A minibinder against EP364R, variant by variant

The target is the ERCC4 domain-containing protein EP364R, and the sequence used here may cover only one domain of it.

Target sequence: MLIQVDTREKPSQTERIFEHFDNQGVQYLIKKLDVGDYMSFSNIKCAIDRKQSIGEYAVNMGADHARFKREMIRANENGIKLIFLIEDDKIKSIEDVKKWWNPNSMFHQRFMTGEMLYKGMNTQIERYGVEFHFCKKEETGYRIVELLKENGG

Starting binder, 78 residues: MKRDYKGLSEGETIFYKIYDGMREDVRELGKEEGFTEEQIEELVEEVSEELLSASPDSDLWELYDSVVERNIKRIRNQ

The predicted pose of the binder on its target:
């Protein structure tokens, strides 16, 4: 398997991922991607977008709405299955997202709640056909390879 | 203006990143609409206040677009 890795993936965040690729004999190259962070060379209709935490996803939803929306629309219009792979130690499914909360929020603790994230994720699934998958940071390299293979990579 | 997130808790950091980023995103939308600085400030304040006051069980993804669109239309028609 040859994996295309987006130019925006930072070395400080991807060292373990590339180590896993090396250990599995998976080849990769750096290339600017229009959708996602990881894509198999053999199937350009599946892309993995890695989020380094559920907090990063929350910031994307609330603070970078237009750019985040454009990526999902672009994937959908080009028939690309966009998979969000969210790194987290505790969250294992969309249902678990309801339990995510911002423990040290000020009086504005009604914003951004796990319920808001959960509903937004479901709306994104319904509108754009995206998927959500979760893993621990040490599992990310393995999960990328597994997800790309499962989707024709 | 850029907020220094150093020294904030994880929760405070997430909140203020969303707050600051949302306001910057809305400001850019106002600029794209050709609004004056006064109109941009009104748009940013009204949208951020409305989104931050949303029910904690609302669908923010859906709400964001509707709130922005409504306020842009209102300001344009003043």
């Amino acid at each position: 398997m040859l994996i295309q890795v987006d130019t925006r993936e930072k070395p400080s965040q991807t060292e373990r991922i590339f180590e896993h690729f090396d250990n599995q004999g998976v080849q990769y190259l750096i290339k600017k991607l229009d959708v996602g962070d990881y894509m198999s060379f053999s199937n350009i209709k599946c892309a993995i977008d890695r989020k380094q935490s559920i907090g990063e996803y929350a910031v994307n939803m609330g603070a970078d709405h237009a750019r985040f929306k454009r990526e999902m629309i672009r994937a959908n219009e080009n028939g690309i299955k966009l998979i969000f792979l969210i790194e987290d130690d505790k969250i294992k499914s969309i249902e678990d997202v309801k339990k995510w909360w911002n423990p040290n929020s000020m009086f504005h603790q009604r914003f951004m709640t796990g319920e808001m994230l959960y509903k937004g994720m479901n709306t994104q699934i319904e509108r754009y056909g995206v998927e959500f998958h979760f893993c621990k940071k040490e599992e990310t390299g393995y999960r990328i390879v597994e997800l790309l293979k499962e989707n024709g990579g | 203006m850029k907020r220094d997130y150093k020294g904030l808790s994880e929760g405070e950091t997430i909140f203020y990143k969303i707050y600051d980023g949302m306001r910057e995103d809305v400001r850019e939308l106002g600029k794209e609409e050709g609004f004056t600085e006064e109109q941009i400030e009104e748009l940013v304040e009204e949208v951020s206040e409305e989104l931050l006051s949303a029910s904690p069980d609302s669908d923010l993804w859906e709400l964001y677009d509707s709130v922005v669109e409504r306020n842009i239309k209102r300001i344009r028609n003043q």

The site combines helical surfaces, spanning Gly55 to Met72 and Glu115 to Tyr128, with a loop running from Trp100 to Thr113. It offers hydrophobic side chains such as Met61, Phe111 and Met112 alongside the basic Lys69 and Arg127, and the binder meets it with three helices and a connecting loop. All structures and binding effects described here are computed, and none is measured. Each variant is made from the best design so far, called the reference, and compared with it.

Variant 1. Leu51Asn and Leu52Thr alter binder helix 2, where Leu52 rests against target Phe111 and Leu51 only grazes it. For this variant, predicted binding to the target deteriorates. Thr52 still meets Phe111, but binder Leu60 loses that ring, and a few contacts gained elsewhere do not compensate. Polar side chains plausibly make a poorer cover for an aromatic ring. The starting design remains the reference.

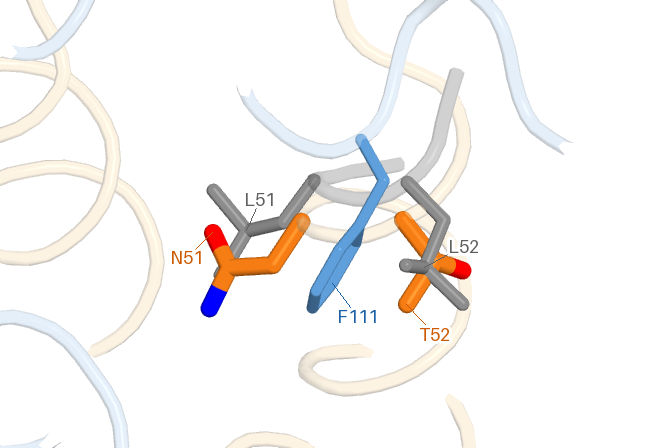
Leu52Thr and Leu51Asn beside target Phe111, with old side chains gray, new ones orange and target residues blue. Each close-up shows one of several predicted models, with close polar atoms joined by dashes; only those that persist from model to model count as bonds in the text.

Variant 2. Leu60Tyr and Asp65Glu lie in binder helix 3. Leu60 contacts target Phe111 and Met112, while Asp65 hydrogen-bonds to target His65 and forms a salt bridge with Lys69. The binder with these replacements is expected to bind more avidly than the reference. Tyr60 adds target Met61, Gly62 and Met116, with a hydrogen bond to the Gly62 backbone, and the longer Glu65 reaches Arg127 as well as Lys69. Fuller packing and the added charge pairing could each contribute. Both replacements are carried forward in the new reference.

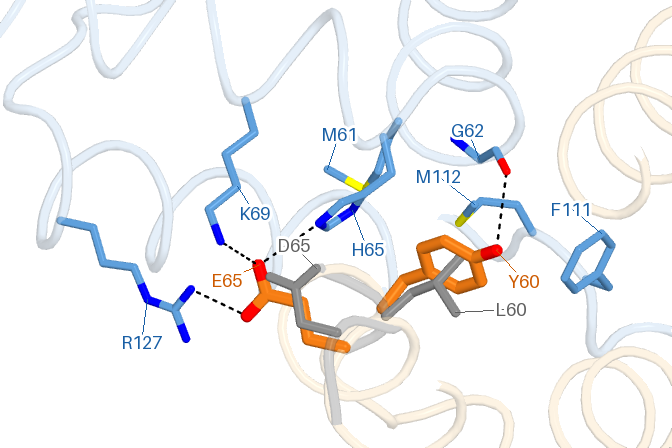
Leu60Tyr and Asp65Glu with target Met61, Gly62, His65, Lys69, Phe111, Met112 and Arg127.

Variant 3. Lys17Val and Ile18Glu change helix 1, and Asp57Glu changes the binder loop. Lys17 leans on target Val59, Ile18 sits among Ala58, Val59, Gly62 and Phe111, and Asp57 makes a backbone hydrogen bond to Lys119. The interface is predicted to bind far worse. Glu57 keeps its bond, but Val17 leaves Val59, and Glu18 retains only Phe111 while turning to hydrogen-bond with target Asn102 and Asn104. A carboxylate seems a poor substitute in this nonpolar patch. The reference stands.

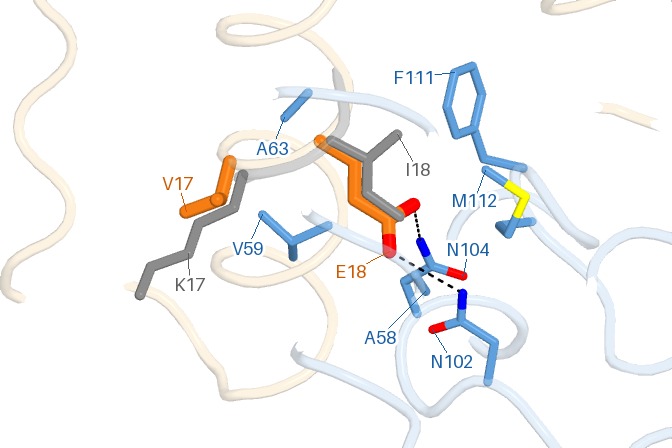
Ile18Glu and Lys17Val with target Ala58, Val59, Ala63, Asn102, Asn104, Phe111 and Met112.

Variant 4. Asp25Thr, Ser55Leu and Tyr60Leu come together. Binder Asp25 bonds to the backbone of target His65 but lies near the like-charged Asp64, Ser55 brushes target Met116, and Tyr60 spans the surface from Met61 to Met116. After these replacements, the binder is predicted to bind much more loosely. Thr25 removes the repulsion and Leu55 adds little, while Leu60 loses target Gly62, its hydrogen bond included, and Phe111. Removing the ring is the likeliest cause, though it is not isolated. None of the three is kept.

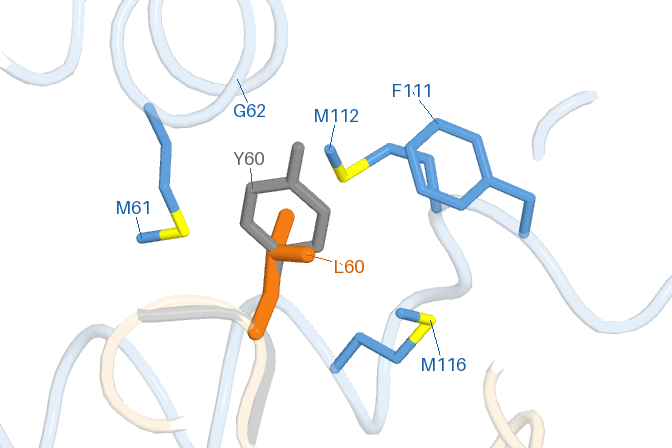
Tyr60Leu with target Met61, Gly62, Phe111, Met112 and Met116.

Variant 5. Ser9Ala and Ser55Ala replace serines with little or no target contact, and Glu65Phe replaces the acid that engages target His65, Lys69 and Arg127. From what the model says, this combination likely diminishes binding. Phe65 lies against His65 and Lys69, but the hydrogen bond and both salt bridges are gone. This basic patch appears to prefer a complementary charge to extra nonpolar surface. The reference is unchanged.

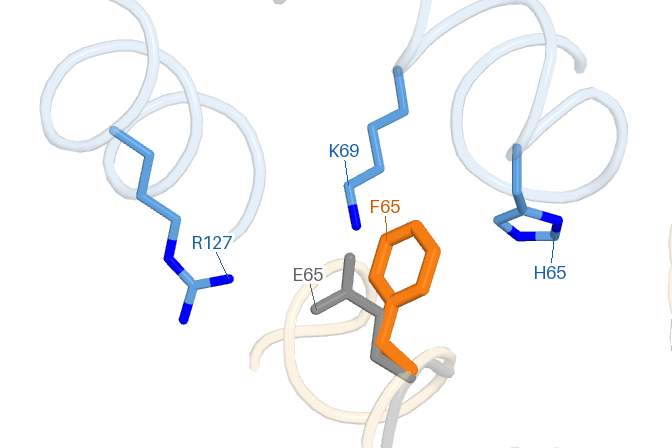
Glu65Phe with target His65, Lys69 and Arg127.

Variant 6. The replacements are Glu42Lys, Ser58Ala and Tyr64Phe. Binder Glu42 has no steady target contact, Ser58 skims target Glu115, Met116 and Lys119, and Tyr64 rests on target His65. Computed binding persists about unchanged. The new side chains behave much like the old, and Phe64 keeps His65, which suggests that the hydroxyl at binder position 64 is dispensable. The variant is not adopted.

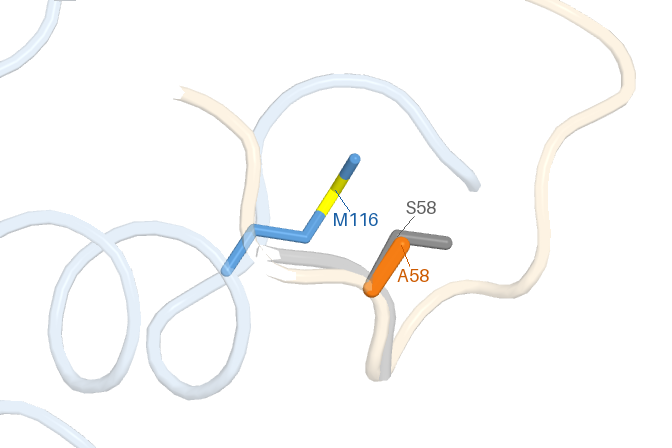
Ser58Ala beside target Met116.

Variant 7. Gly11Glu and Asp57Asn alter two binder residues that hydrogen-bond through the backbone, to target Asn102 and Lys119 respectively. This binder is expected to bind about as avidly as the reference. Glu11 trades Asn102 for hydrogen bonds with target Ser105 and His108, while Asn57 keeps its bond and also meets Glu115. The added contacts may simply offset what is lost. The reference stays.

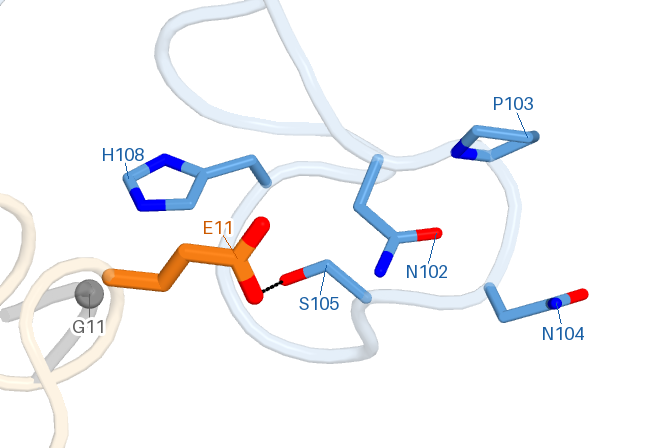
Gly11Glu with target Asn102, Pro103, Asn104, Ser105 and His108.

Variant 8. Ile18Met replaces the branched side chain among target Ala58, Val59, Gly62 and Phe111, and Ala54Trp enlarges a binder loop residue at the fringe of target Arg110 and Met116. In the prediction, the interface binds far worse. Met18 exchanges Gly62 for Met112, and Trp54 only grazes Arg110. These modest contact changes do not explain so large a loss; a flexible methionine or a poorly accommodated tryptophan could be responsible. Neither is retained.

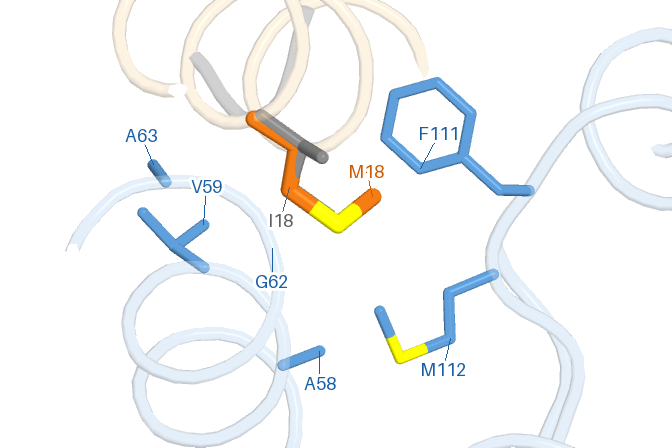
Ile18Met with target Ala58, Val59, Gly62, Ala63, Phe111 and Met112.

Variant 9. Gly11Glu and Ser58Ala return, joined by Ser48Arg in helix 2. In the reference, Gly11 has its backbone bond to target Asn102, Ser58 lightly touches the target around Met116, and Ser48 has no steady partner. After these replacements, the binder is predicted to bind more tightly. Glu11 now lies along target Trp101, Asn102, Ser105 and Phe107 and hydrogen-bonds to Asn102, while binder Glu12 and Phe15 gain Phe107 and Arg110 respectively. Arg48 only brushes Phe111, and Ala58 remains marginal. Better seating of helix 1 on the target loop may explain the gain, but Gly11Glu and Ser58Ala each appeared earlier in neutral variants, so no single replacement earns the credit. All three enter the new reference.

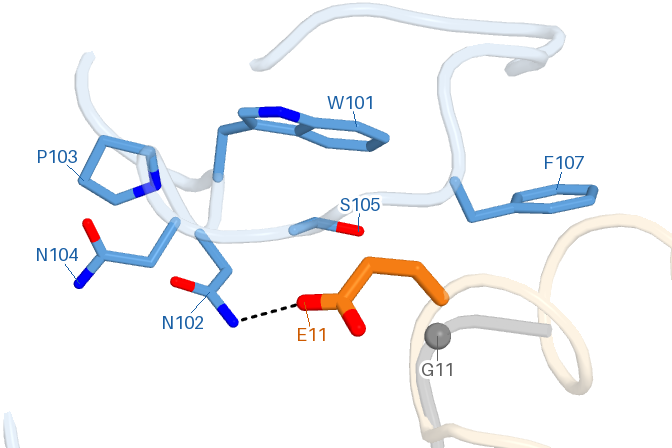
Gly11Glu with target Trp101, Asn102, Pro103, Asn104, Ser105 and Phe107.

Variant 10. Leu52Glu, Trp61Val and Glu65Tyr replace a leucine against target Phe111, a tryptophan in a pocket, and the acid paired with target Lys69 and Arg127. The pocket is lined by target Met61, His65, Phe68, Lys69, Met72, Gly120, Gln124 and Tyr128, the last hydrogen-bonded to the tryptophan. The model indicates that this set likely diminishes binding. Val61 no longer reaches Phe68, Lys69, Met72 or Tyr128, Tyr65 forms no salt bridge, and Glu52 puts a charge against Phe111. Any of these could be costly, and the reference holds.

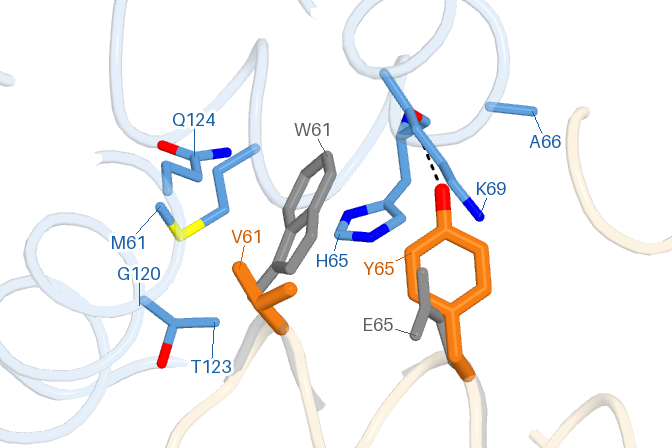
Trp61Val and Glu65Tyr with target Met61, His65, Ala66, Lys69, Gly120, Thr123 and Gln124.

Variant 11. Tyr16Ile changes a helix 1 residue that skims target Phe107, and Trp61Tyr changes the occupant of the pocket. Modelled binding to the target deteriorates. Ile16 has no steady contact. Tyr61 preserves the hydrogen bond to target Tyr128 and gains Arg127, but misses Phe68 and Lys69, so a single ring may underfill the pocket. Binder Glu11 also loses its bond to target Asn102. Both replacements are dropped.

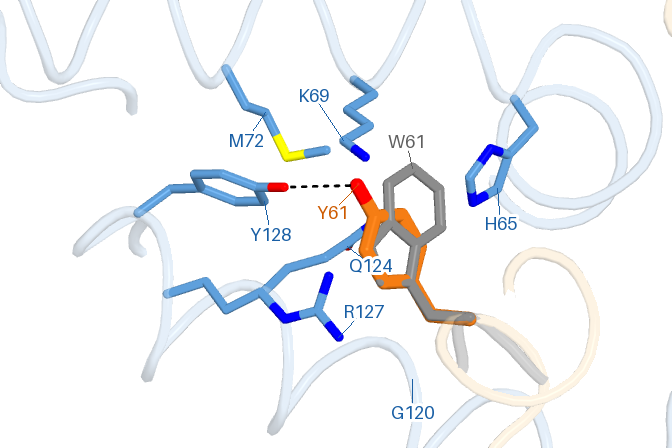
Trp61Tyr with target His65, Lys69, Met72, Gly120, Gln124, Arg127 and Tyr128.

Variant 12. Ile18Met, Tyr60Phe and Trp61Phe all preserve hydrophobic character. Ile18 currently contacts target Val59, Gly62 and Phe111; Tyr60 covers Met61, Phe111, Met112 and Met116; and Trp61 fills its pocket. This binder is expected to bind less avidly than the reference. Phe60 keeps the tyrosine's contacts, whereas Phe61 loses target Phe68 and the hydrogen bond to Tyr128, and Met18 again gives up Gly62. The contacts point more toward binder positions 18 and 61 than toward 60. The reference is retained.

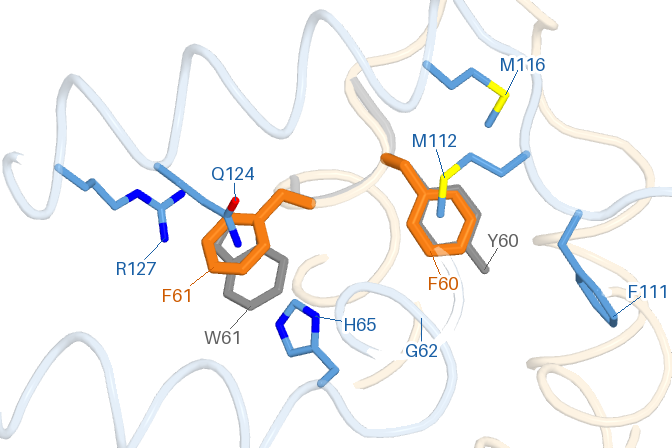
Trp61Phe and Tyr60Phe with target Gly62, His65, Phe111, Met112, Met116, Gln124 and Arg127.

Variant 13. Lys17Phe and Ile18Gln replace neighbors that share target Val59, with Ile18 also touching Gly62 and Phe111. The interface is expected to bind far worse. The binder shifts on the target: Phe17 reaches Val59 and Ala63, Gln18 keeps only Phe111, and binder Glu11 and Glu12 lose several loop contacts. Together with the glutamate and methionine variants, this suggests that helix 1 depends on a compact, branched hydrophobe at position 18. Nothing is carried forward.

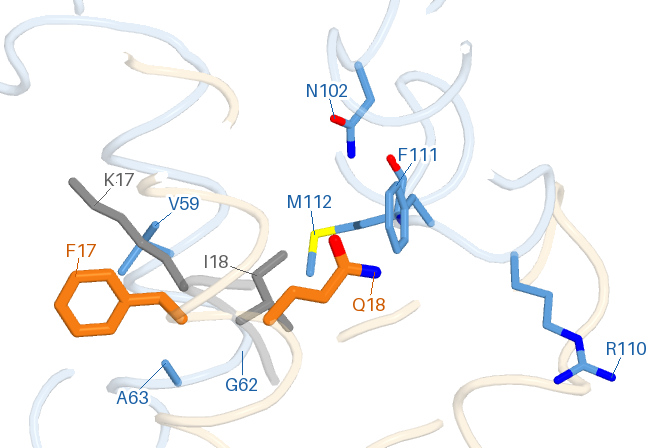
Ile18Gln and Lys17Phe with target Val59, Gly62, Ala63, Asn102, Arg110, Phe111 and Met112.

Variant 14. Glu11Gln and Glu12Asp alter the start of helix 1, where Glu11 lies along the target loop from Trp101 to Phe107 and Glu12 meets Phe107. After these replacements, the binder is predicted to bind much as before. Gln11 keeps Trp101 and hydrogen-bonds to target His108, which Asp12 just brushes. The loop seems to accept several polar arrangements, with no need for a charge at binder position 11. The reference stays in place.

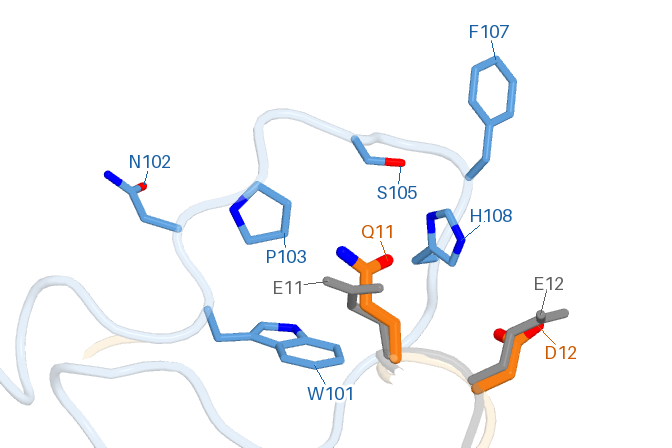
Glu11Gln and Glu12Asp with target Trp101, Asn102, Pro103, Ser105, Phe107 and His108.

Variant 15. Lys17Ala, Tyr60Ile and Tyr64Arg replace the binder's contacts with, respectively, target Val59, the Met61, Phe111, Met112 and Met116 cluster, and His65. According to the model, they likely diminish binding greatly. Ala17 and Arg64 keep their partners, but Ile60 loses Met61 and Met112. As with leucine, an aliphatic side chain probably covers too little of the cluster, though the other replacements may contribute. The variant is set aside.

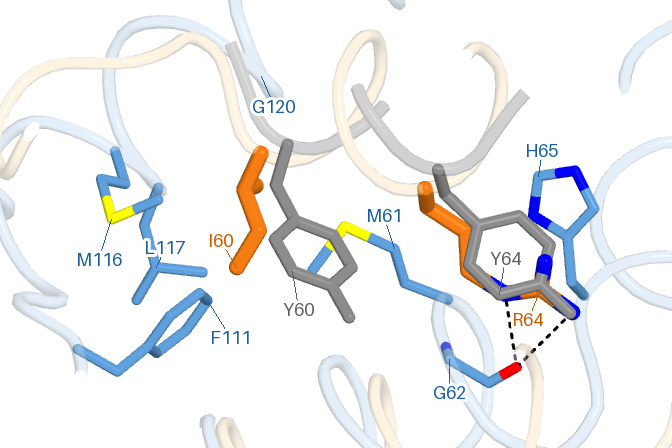
Tyr60Ile and Tyr64Arg with target Met61, Gly62, His65, Phe111, Met116, Leu117 and Gly120.

Variant 16. Met22Leu changes a helix 1 residue that grazes target Gly62 and Ala63, and Leu52Phe enlarges a side chain resting on target Phe111. Binding is predicted to deteriorate. Both new residues keep the same partners, while binder Tyr19 loses Phe111 and Ile14 loses Val59. The larger ring might crowd helix 1, but the contacts give no firm explanation. The reference is unchanged.

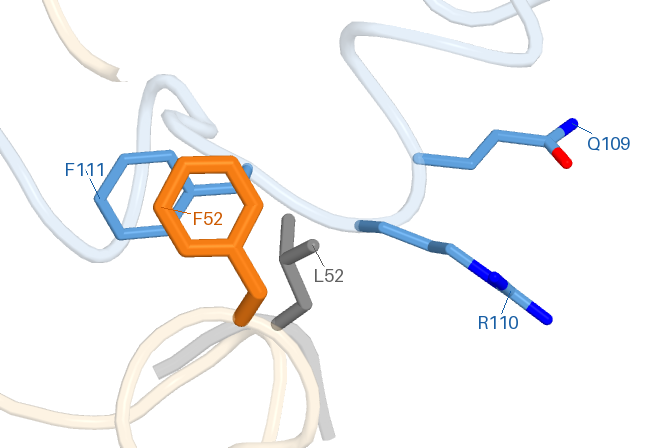
Leu52Phe with target Gln109, Arg110 and Phe111.

Variant 17. Gly21Leu, Pro56Leu and Tyr60Glu replace a glycine close to target Ala63, a loop proline whose backbone bonds to target Thr113, and the tyrosine on the hydrophobic cluster. This binder is expected to bind far less avidly than the reference. The model cannot place it reliably, so no new contacts can be read. A charge among methionines, added bulk at a close approach and a loosened loop are all possible causes. All three replacements are discarded.

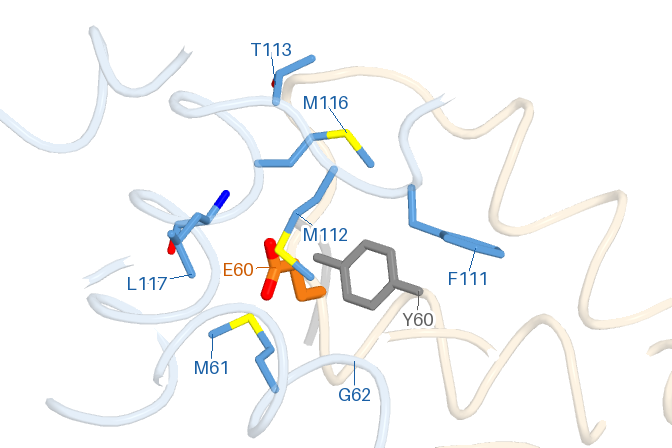
Tyr60Glu, with the variant overlaid on the reference pose, beside target Met61, Gly62, Phe111, Met112, Thr113, Met116 and Leu117.

Variant 18. Leu52Met and Tyr60Asn replace two binder residues touching target Phe111, with Tyr60 also covering Met61, Met112 and Met116. The interface is predicted to bind far worse. Met52 keeps Phe111 and adds Gln109, but Asn60 loses Met61, Phe111 and the backbone hydrogen bond with Met116. A small polar side chain probably leaves this surface poorly covered. The reference stands.

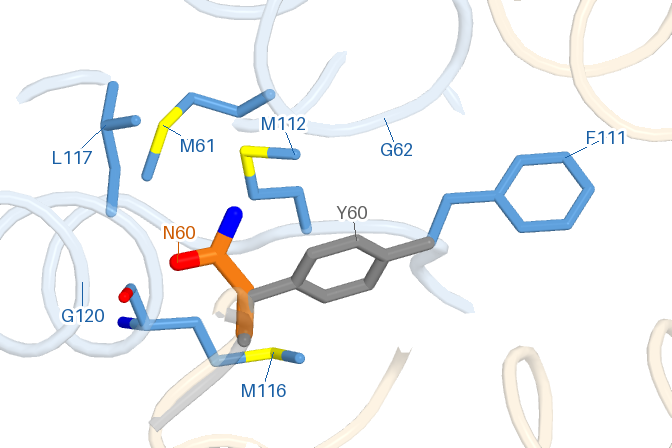
Tyr60Asn with target Met61, Gly62, Phe111, Met112, Met116, Leu117 and Gly120.

The best design is variant 9, which differs from the start by Gly11Glu, Ser48Arg, Ser58Ala, Leu60Tyr and Asp65Glu. It is predicted to bind far better than the starting binder, and its interface is modelled with confidence.

Final sequence: MKRDYKGLSEEETIFYKIYDGMREDVRELGKEEGFTEEQIEELVEEVREELLSASPDADYWELYESVVERNIKRIRNQ

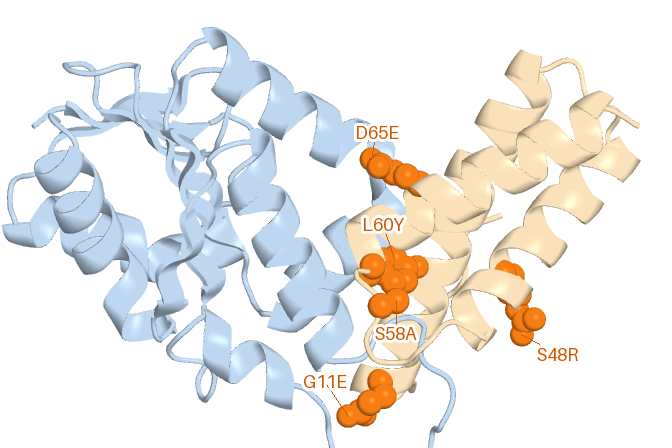
The whole final complex, with the target pale blue, the binder pale orange and side chains that differ from the start shown as orange spheres.

Since every variant combines replacements, what this target wants is inferred from recurring patterns. The predictions favor two adjacent aromatic residues on binder helix 3: tyrosine at 60, covering target Met61, Phe111, Met112 and Met116, and tryptophan at 61, reaching Phe68 and Met72 and hydrogen-bonding to Tyr128. They favor glutamate at binder position 65, paired with target Lys69 and Arg127, along with isoleucine at 18 against Val59 and Gly62, and leucine at 52 against Phe111. At the edges they are more permissive, accepting glutamate or glutamine at binder position 11, aspartate or asparagine at 57, and either tyrosine or phenylalanine at 64. They disfavor aliphatic, small polar or acidic side chains at 60, anything smaller than tryptophan at 61, aromatics in place of the acid at 65, and polar or more flexible substitutes at 18 and 52.